# Shaping a minibinder against TusD

The target is sulfurtransferase TusD from Buchnera aphidicola subsp. Acyrthosiphon pisum: MNYTILVTGPPYGTQNSSTAFLFCQSLLKTKHILHSVFFYCDGVLNANNMTTPAIDEFNLINAWQGLNKKHQVKLYVCNSAALRRGVIEDEKLFNMNVKKGNLALSFQLSGLIELAKSIKICDRIIQF

The starting binder has 65 residues: MSREERAEIAEEILEDVFPDNYEILKKAGDFVIVRVFIPDENSPLLMKATYEMRVDENVVIIRQL

Modelled complex:
Amino acid sequence: MNYTILVTGPPYGTQNSSTAFLFCQSLLKTKHILHSVFFYCDGVLNANNMTTPAIDEFNLINAWQGLNKKHQVKLYVCNSAALRRGVIEDEKLFNMNVKKGNLALSFQLSGLIELAKSIKICDRIIQF
Amino acid sequence: MSREERAEIAEEILEDVFPDNYEILKKAGDFVIVRVFIPDENSPLLMKATYEMRVDENVVIIRQL
Repeated sequence: MNYTILVTGPPYGTQNSSTAFLFCQSLLKTKHILHSVFFYCDGVLNANNMTTPAIDEFNLINAWQGLNKKHQVKLYVCNSAALRRGVIEDEKLFNMNVKKGNLALSFQLSGLIELAKSIKICDRIIQF
Repeated sequence: MSREERAEIAEEILEDVFPDNYEILKKAGDFVIVRVFIPDENSPLLMKATYEMRVDENVVIIRQL
């Protein structure tokens, strides 16, 4: 089955995002297909590269990046939800970065149109 | 979709993804209350939380209780 995972909770303060990550990690060991992960509401905070957990604390932002690097899992971040919460991509002028953003590598800003495409083609939609 | 089918879908998902690491606490009409016990080899902490899983056709909403 094809799965879309929708993450609405922040990386810390609840277990919704860590549960979602472990769900994705386990799903990748099955015959099922993880089509994409879409971050919405407070879930966009999972893509903030300025997040600084304690030394002995699990780094969930790095864990999501690892899923993209190792398994090419698409990590979509709702643009409007991100901007409202201060998660922004690098500003570019003539293909040159003129202002550094805080969007973590391996995440990409997207809109609800991309989520709608994923819902249309996936067999299961799991919202955390 | 019947209530029994919804509970079966929730259990199928949990058994596929978290085998031996979940406990069904309650089955109700369109939702299941579940406790999840997930060891993460990259974390010193066992993840332990209680969730409501609501099943509506192909959409499953998981909410921390």

The target site combines a helical face, including T19, L22, F23 and S26, with a strand running from R124 to F128. The binder's fourth strand pairs with that strand through backbone hydrogen bonds, while its first helix and neighbouring strands cover the helical face.

Every structure and binding verdict here comes from computation, not experiment. Each candidate is made from the reference, the best design so far, and compared with it.

## E12H, D40L and I61W

Helical E12 forms a salt bridge with target R124, loop residue D40 has no steady partner, and strand residue I61 rests on target Q127. Do these mutations help?

Result: Predicted binding is reduced. W61 adds a hydrogen bond to target Q127, but H12 only grazes R124, so the lost charge pair may outweigh the gain.

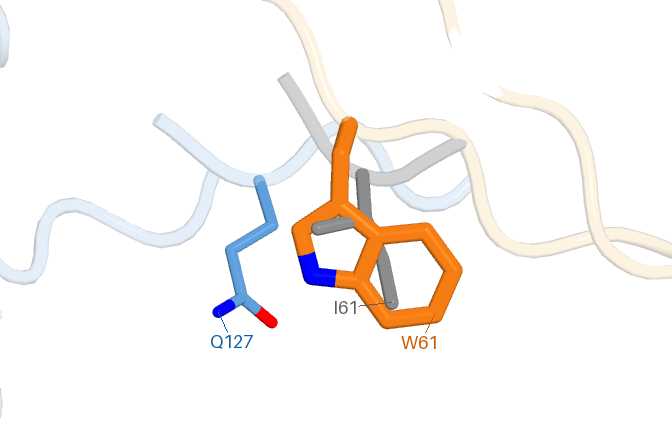
I61W beside target Q127, with the old side chain gray, the new orange and target residues blue. These views use one predicted model apiece and draw its polar contacts as dashes; the discussion ignores those that don't recur across predictions.

## N42A, M47Y and Y51N

On the third strand, M47 touches target S18 and L22, while Y51 hydrogen-bonds to target Q15 and T19. Loop residue N42 lacks steady contact. What happens when all three change?

Result: Predicted binding is greatly reduced, and no reliable pose emerges. Asparagine may be too short to replace the tyrosine.

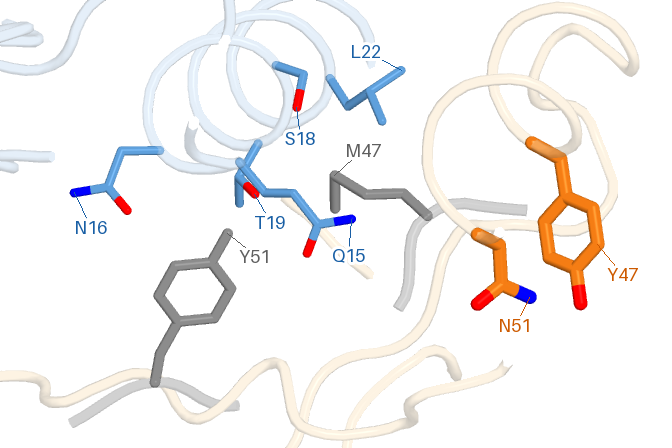
Y51N and M47Y overlaid on the earlier pose, near target Q15, S18, T19 and L22.

## M47F, V59E and I62A

M47 meets target S18 and L22. On the pairing strand, V59 covers target I125, and I62 covers target I126 and F128. How does this combination fare?

Result: It reduces predicted binding. F47 additionally reaches target Q15 and T19, but E59 and A62 give up hydrophobic packing, probably the greater cost.

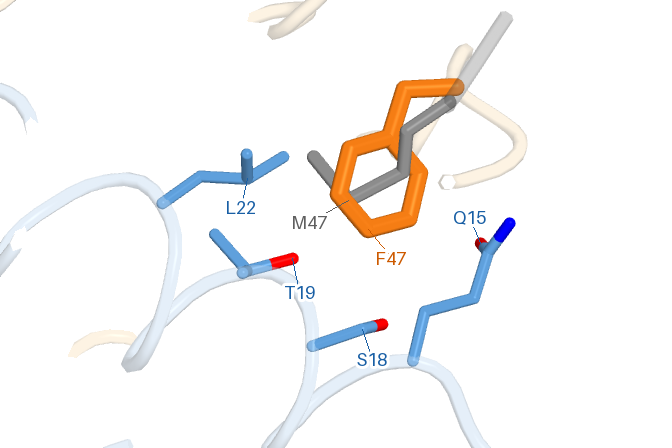
M47F among target Q15, S18, T19 and L22.

## I9Q, F18T and N42F

Helical I9 grazes target R124, loop residue F18 lies against target T19, L22 and F23, and N42 has no steady partner. Can a ring move between loops?

Result: Predicted binding is reduced. In a shifted pose, F42 finds target F21, L22 and F58, but T18 scarcely makes contact and E12's salt bridge disappears. The new patch apparently cannot compensate.

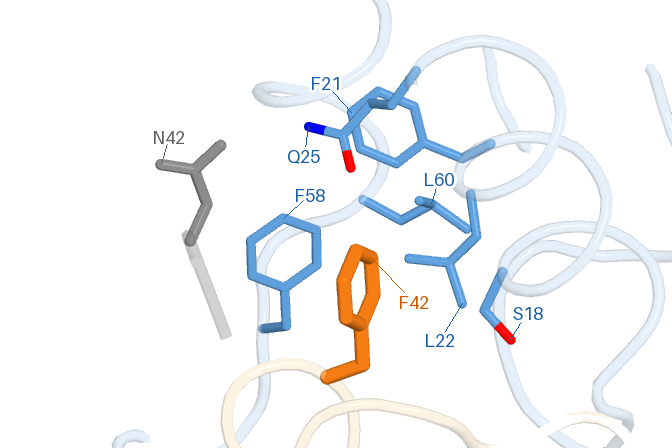
N42F near target F21, L22 and F58, with the old binder overlaid on the new pose.

## A49Q, Y51W and N58G

Strand residue A49 touches target Q15, Y51 hydrogen-bonds to target Q15 and T19, and loop residue N58 pairs its backbone with target I125. What follows from replacing them?

Result: Predicted binding is improved, making this the reference. The pose shifts: W51 covers target T19 and F23, I13 reaches target I126, and D16 bonds to target Y3. Q49 and G58 make little contact. Broader packing may explain the gain, though no mutation is isolated.

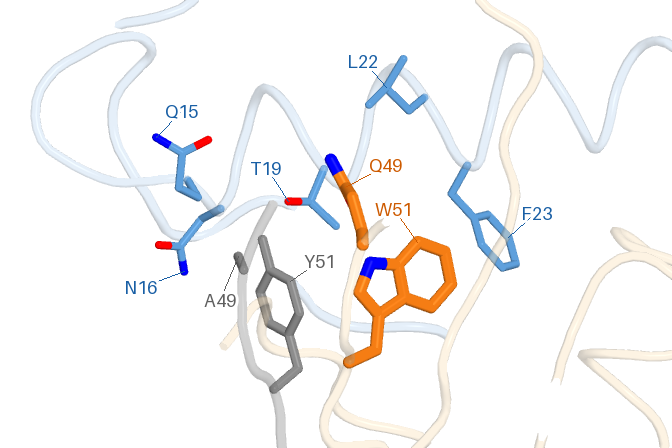
Y51W and A49Q near target Q15, T19, L22 and F23.

## V17R, P39A and E41L

Helical V17 nestles against target F23, S26 and L27. In a loop, P39 skims target S26 and K29, and E41 hydrogen-bonds to target Q25. Do the replacements suit these surroundings?

Result: Predicted binding is sharply reduced, with no dependable pose. Arginine plausibly forces bulk and charge into a largely nonpolar spot.

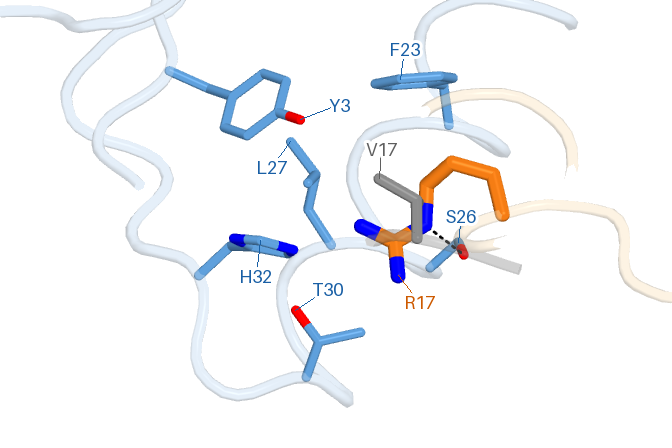
V17R near target F23, S26 and L27.

## M47L, V60T and Q64P

M47 touches target L22, V60 pairs with the target strand and rests on its I126, and strand residue Q64 meets target Q15. What do these mutations bring?

Result: They improve predicted binding, and the candidate becomes the reference. All three positions keep their partners, so the contacts leave the gain unexplained.

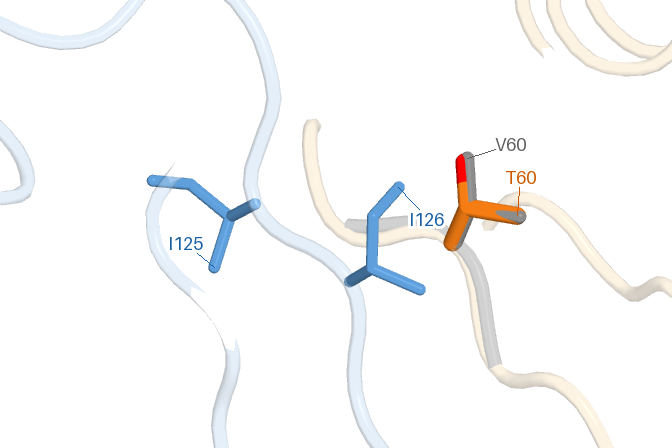
V60T beside target I125 and I126.

## I9V, I13N and D16A

Along the helix, I9 grazes target R124, I13 contacts target F23, R124 and I126, and D16 hydrogen-bonds to target Y3 and H32. How does remodelling this face turn out?

Result: Predicted binding is reduced. N13 bonds to target Y3 and R124 but leaves F23 and I126, while A16 loses aspartate's hydrogen bonds. Either loss could be responsible.

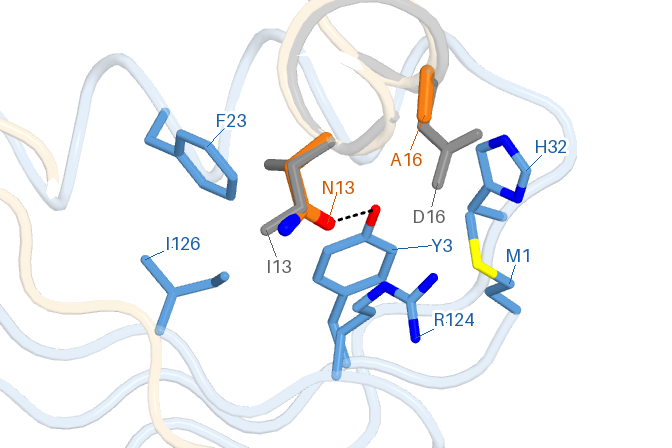
I13N and D16A near target Y3, F23, H32, R124 and I126.

## V59S, I61A and I62M

V59 rests on target I125, I61 on target Q127, and I62 on target F23, I126 and F128. What if all three lose their branching?

Result: The candidate shows reduced predicted binding. S59 and M62 keep their partners, but A61 hardly reaches target Q127. Beta-branched residues favor strands, so the pairing strand may also be less stable.

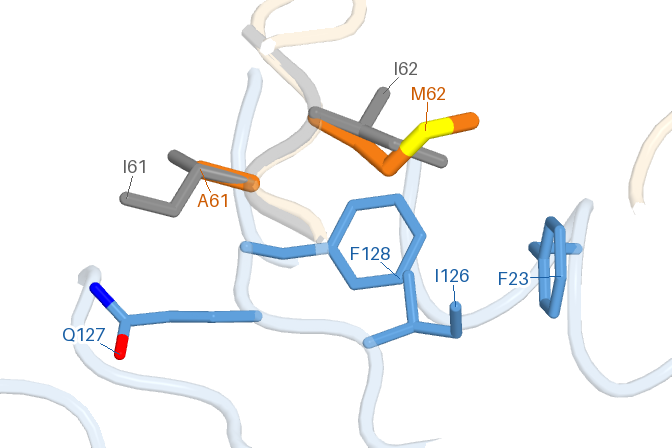
I62M and I61A beside target F23, I126, Q127 and F128.

## D40E, E41D and W51Y

D40 lacks steady contact, E41 now only brushes target Q25, and W51 covers target T19 and F23. Do conservative swaps matter?

Result: Predicted binding is essentially unchanged, and the reference stays. D41 brushes target K29, and Y51 keeps target T19 but loses F23, suggesting that either ring can serve.

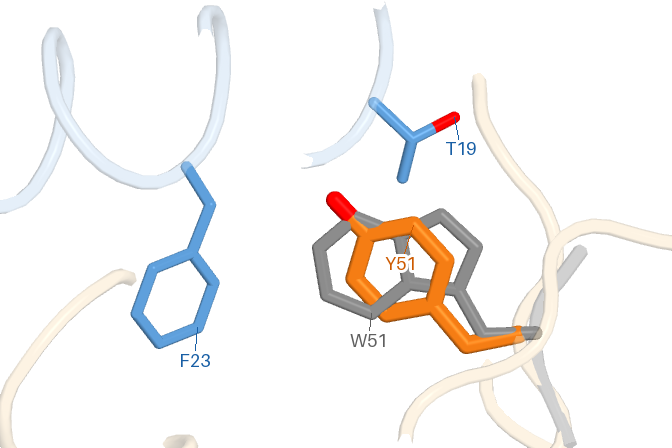
W51Y beside target T19 and F23.

## I9V, D16F and F18Q

I9 skims target R124, D16 bonds to target Y3 and H32, and F18 lies on target F23 and S26. Can polar and aromatic character trade places?

Result: Predicted binding is greatly reduced, and the binder cannot be placed reliably. Removing hydrogen bonds and aromatic packing together probably undermines this end of the helix.

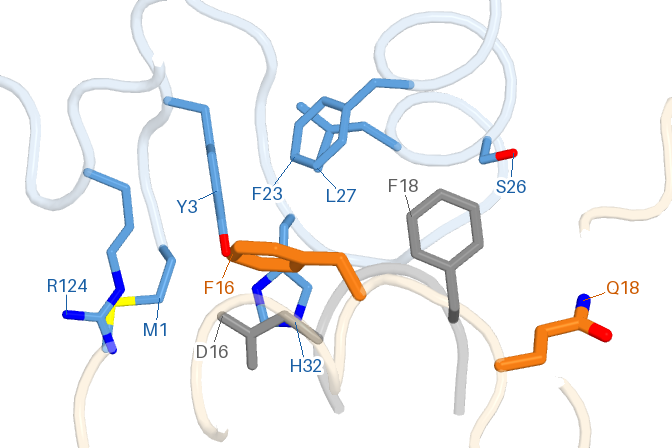
D16F and F18Q overlaid on the earlier pose, near target Y3, F23, S26 and H32.

## P39E, D40L and R63Q

P39 grazes target K29, while D40 and strand residue R63 have no steady partners. What does redistributing charge do?

Result: Improved predicted binding makes this the reference. E39 forms a salt bridge with target K29, Q63 hydrogen-bonds to target N16, and L40 brushes target L22 as L47 leaves it. The new polar pairs are the likely benefit.

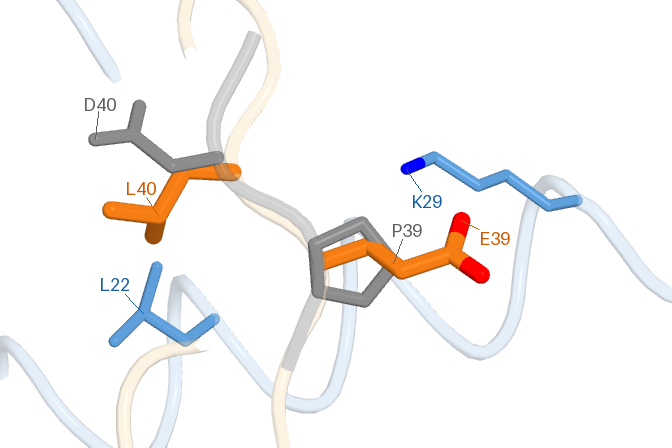
P39E and D40L near target L22 and K29.

## V17L, T60V and Q63R

V17 contacts target F23, S26 and L27, T60 pairs with target I125 and Q127, and Q63 bonds to target N16. How do a larger residue and two reversions fare?

Result: Predicted binding is reduced. L17 adds target T30 and V60 adds target I126, but R63 loses its partner. Binder I13, D16 and F18 also shed contacts, perhaps because leucine displaces the helix.

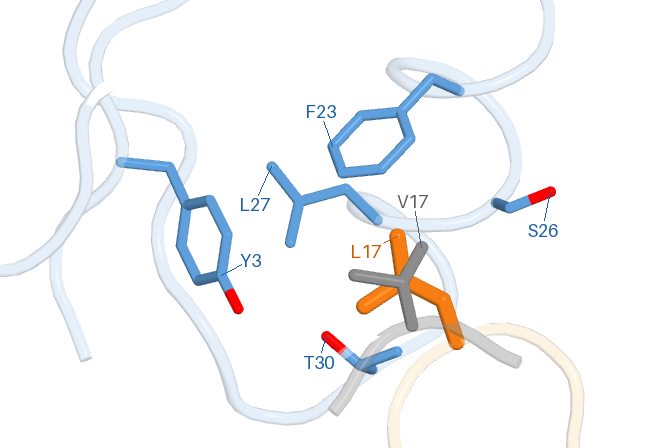
V17L among target F23, S26, L27 and T30.

## E41H, W51M and T60L

E41 now bonds to target Q25 and forms a salt bridge with target K70. W51 covers target T19 and F23, and T60 pairs with the target strand. What does replacing them do?

Result: Predicted binding is strongly reduced. L60 gains target I126, but H41 disengages, M51 only skims target T19, and E39's salt bridge goes. Losing both ring and charge pairs probably dominates.

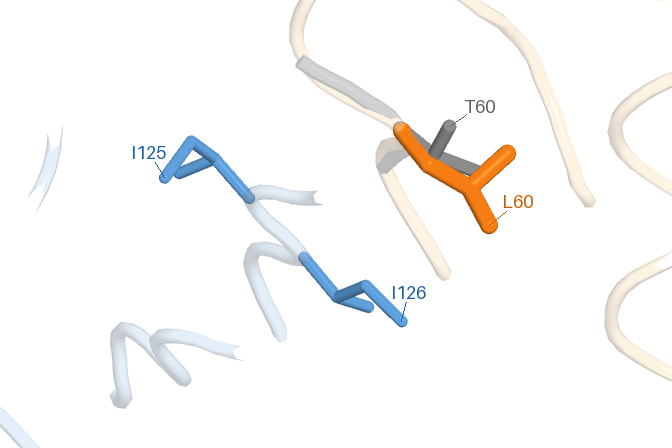
T60L beside target I125 and I126.

## V17M, F18Q and T60I

V17 and F18 share target F23 and S26, V17 also meets target L27, and T60 pairs with the target strand. Are these mutations an advantage?

Result: They greatly reduce predicted binding. I60 keeps the pairing, but M17 loses target L27, and Q18 moves to target T30. As with the earlier F18 mutations, the missing ring is a likely cause.

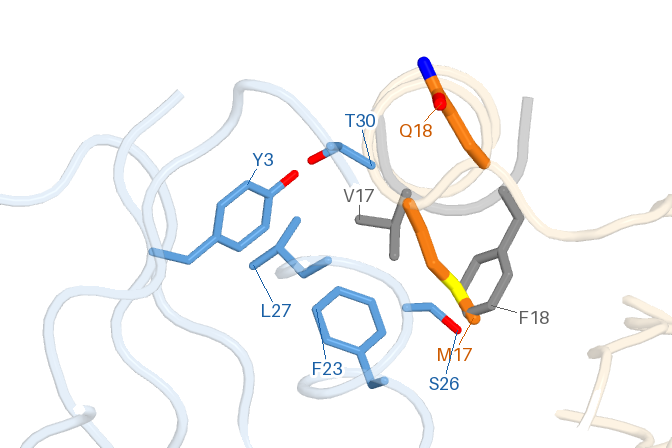
V17M and F18Q near target F23, S26, L27 and T30.

## E41I, Q49K and I61P

E41 engages target Q25 and K70, Q49 brushes target T19 and L22, and I61 rests on target Q127. How does the interface respond?

Result: Predicted binding is sharply reduced, without a trustworthy pose. Proline may distort the middle of the pairing strand, and isoleucine cannot form a salt bridge.

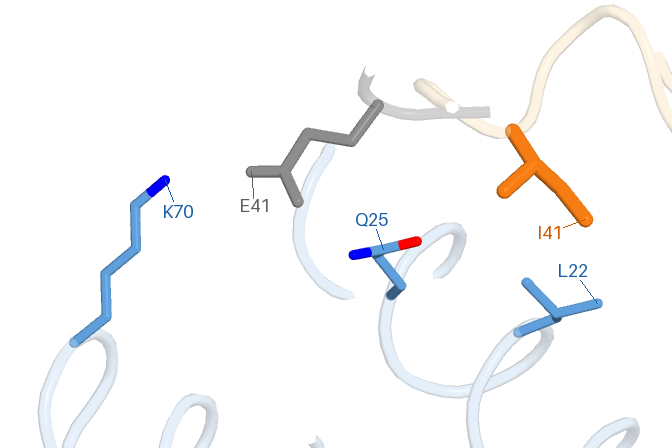
E41I overlaid on the earlier pose, near target L22, Q25 and K70.

## E41T, V59F and T60Y

E41 engages target Q25 and K70, V59 touches target I125, and T60 pairs with target I125 and Q127. Is a charge worth exchanging for more aromatic surface?

Result: Predicted binding is reduced. F59 adds target I119, and Y60 adds target R124 and I126. T41 keeps target Q25 but loses K70, which may cost more than the rings return.

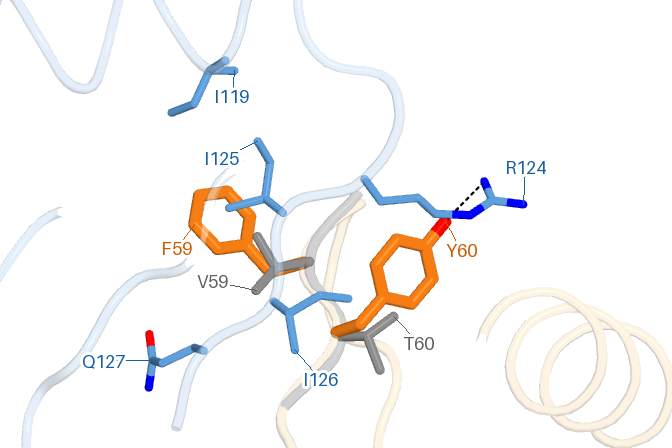
T60Y and V59F near target I119, R124, I125 and I126.

## V17W, I62Y and P64Q

V17 meets target F23, S26 and L27; I62 meets target F23, I126 and F128; and P64 meets target Q15, N16 and T19. What do larger side chains achieve?

Result: Predicted binding is greatly reduced, and the pose is uncertain. The rings may overcrowd the space around target F23.

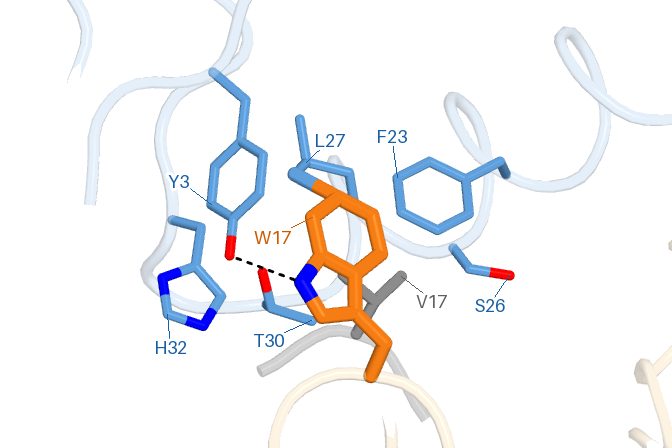
V17W near target F23, S26 and L27.

## What TusD wants from a binder

The best design carries P39E, D40L, M47L, A49Q, Y51W, N58G, V60T, R63Q and Q64P. Its interface is confidently modelled, and predicted binding is greatly improved over the start.

Its sequence is: MSREERAEIAEEILEDVFPDNYEILKKAGDFVIVRVFIELENSPLLLKQTWEMRVDEGVTIIQPL

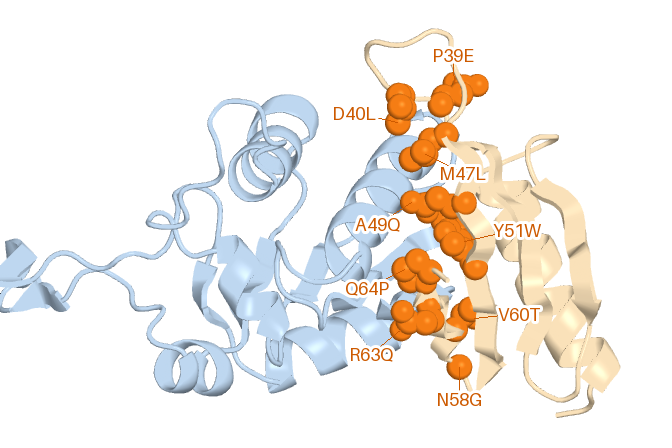
The final complex, with the target pale blue, the binder pale orange and mutated side chains as orange spheres.

Because mutations came in groups, preferences at single positions are inferences. The predictions favor a binder strand that pairs with target I125 and Q127, using beta-branched residues at 59 to 62. Around target F23, they favor hydrophobic I13 and I62, compact V17, and aromatic rings at 18 and 51.

At the rim, they favor acidic residues at 12, 39 and 41, facing target R124, K29 and K70 respectively. They also favor hydrogen bonds from D16 to target Y3 and H32, and from Q63 to target N16. They argue against bulk or charge at 17, polar replacements at 13 and 18, proline in the middle of the pairing strand, and extra packing bought at the price of a salt bridge.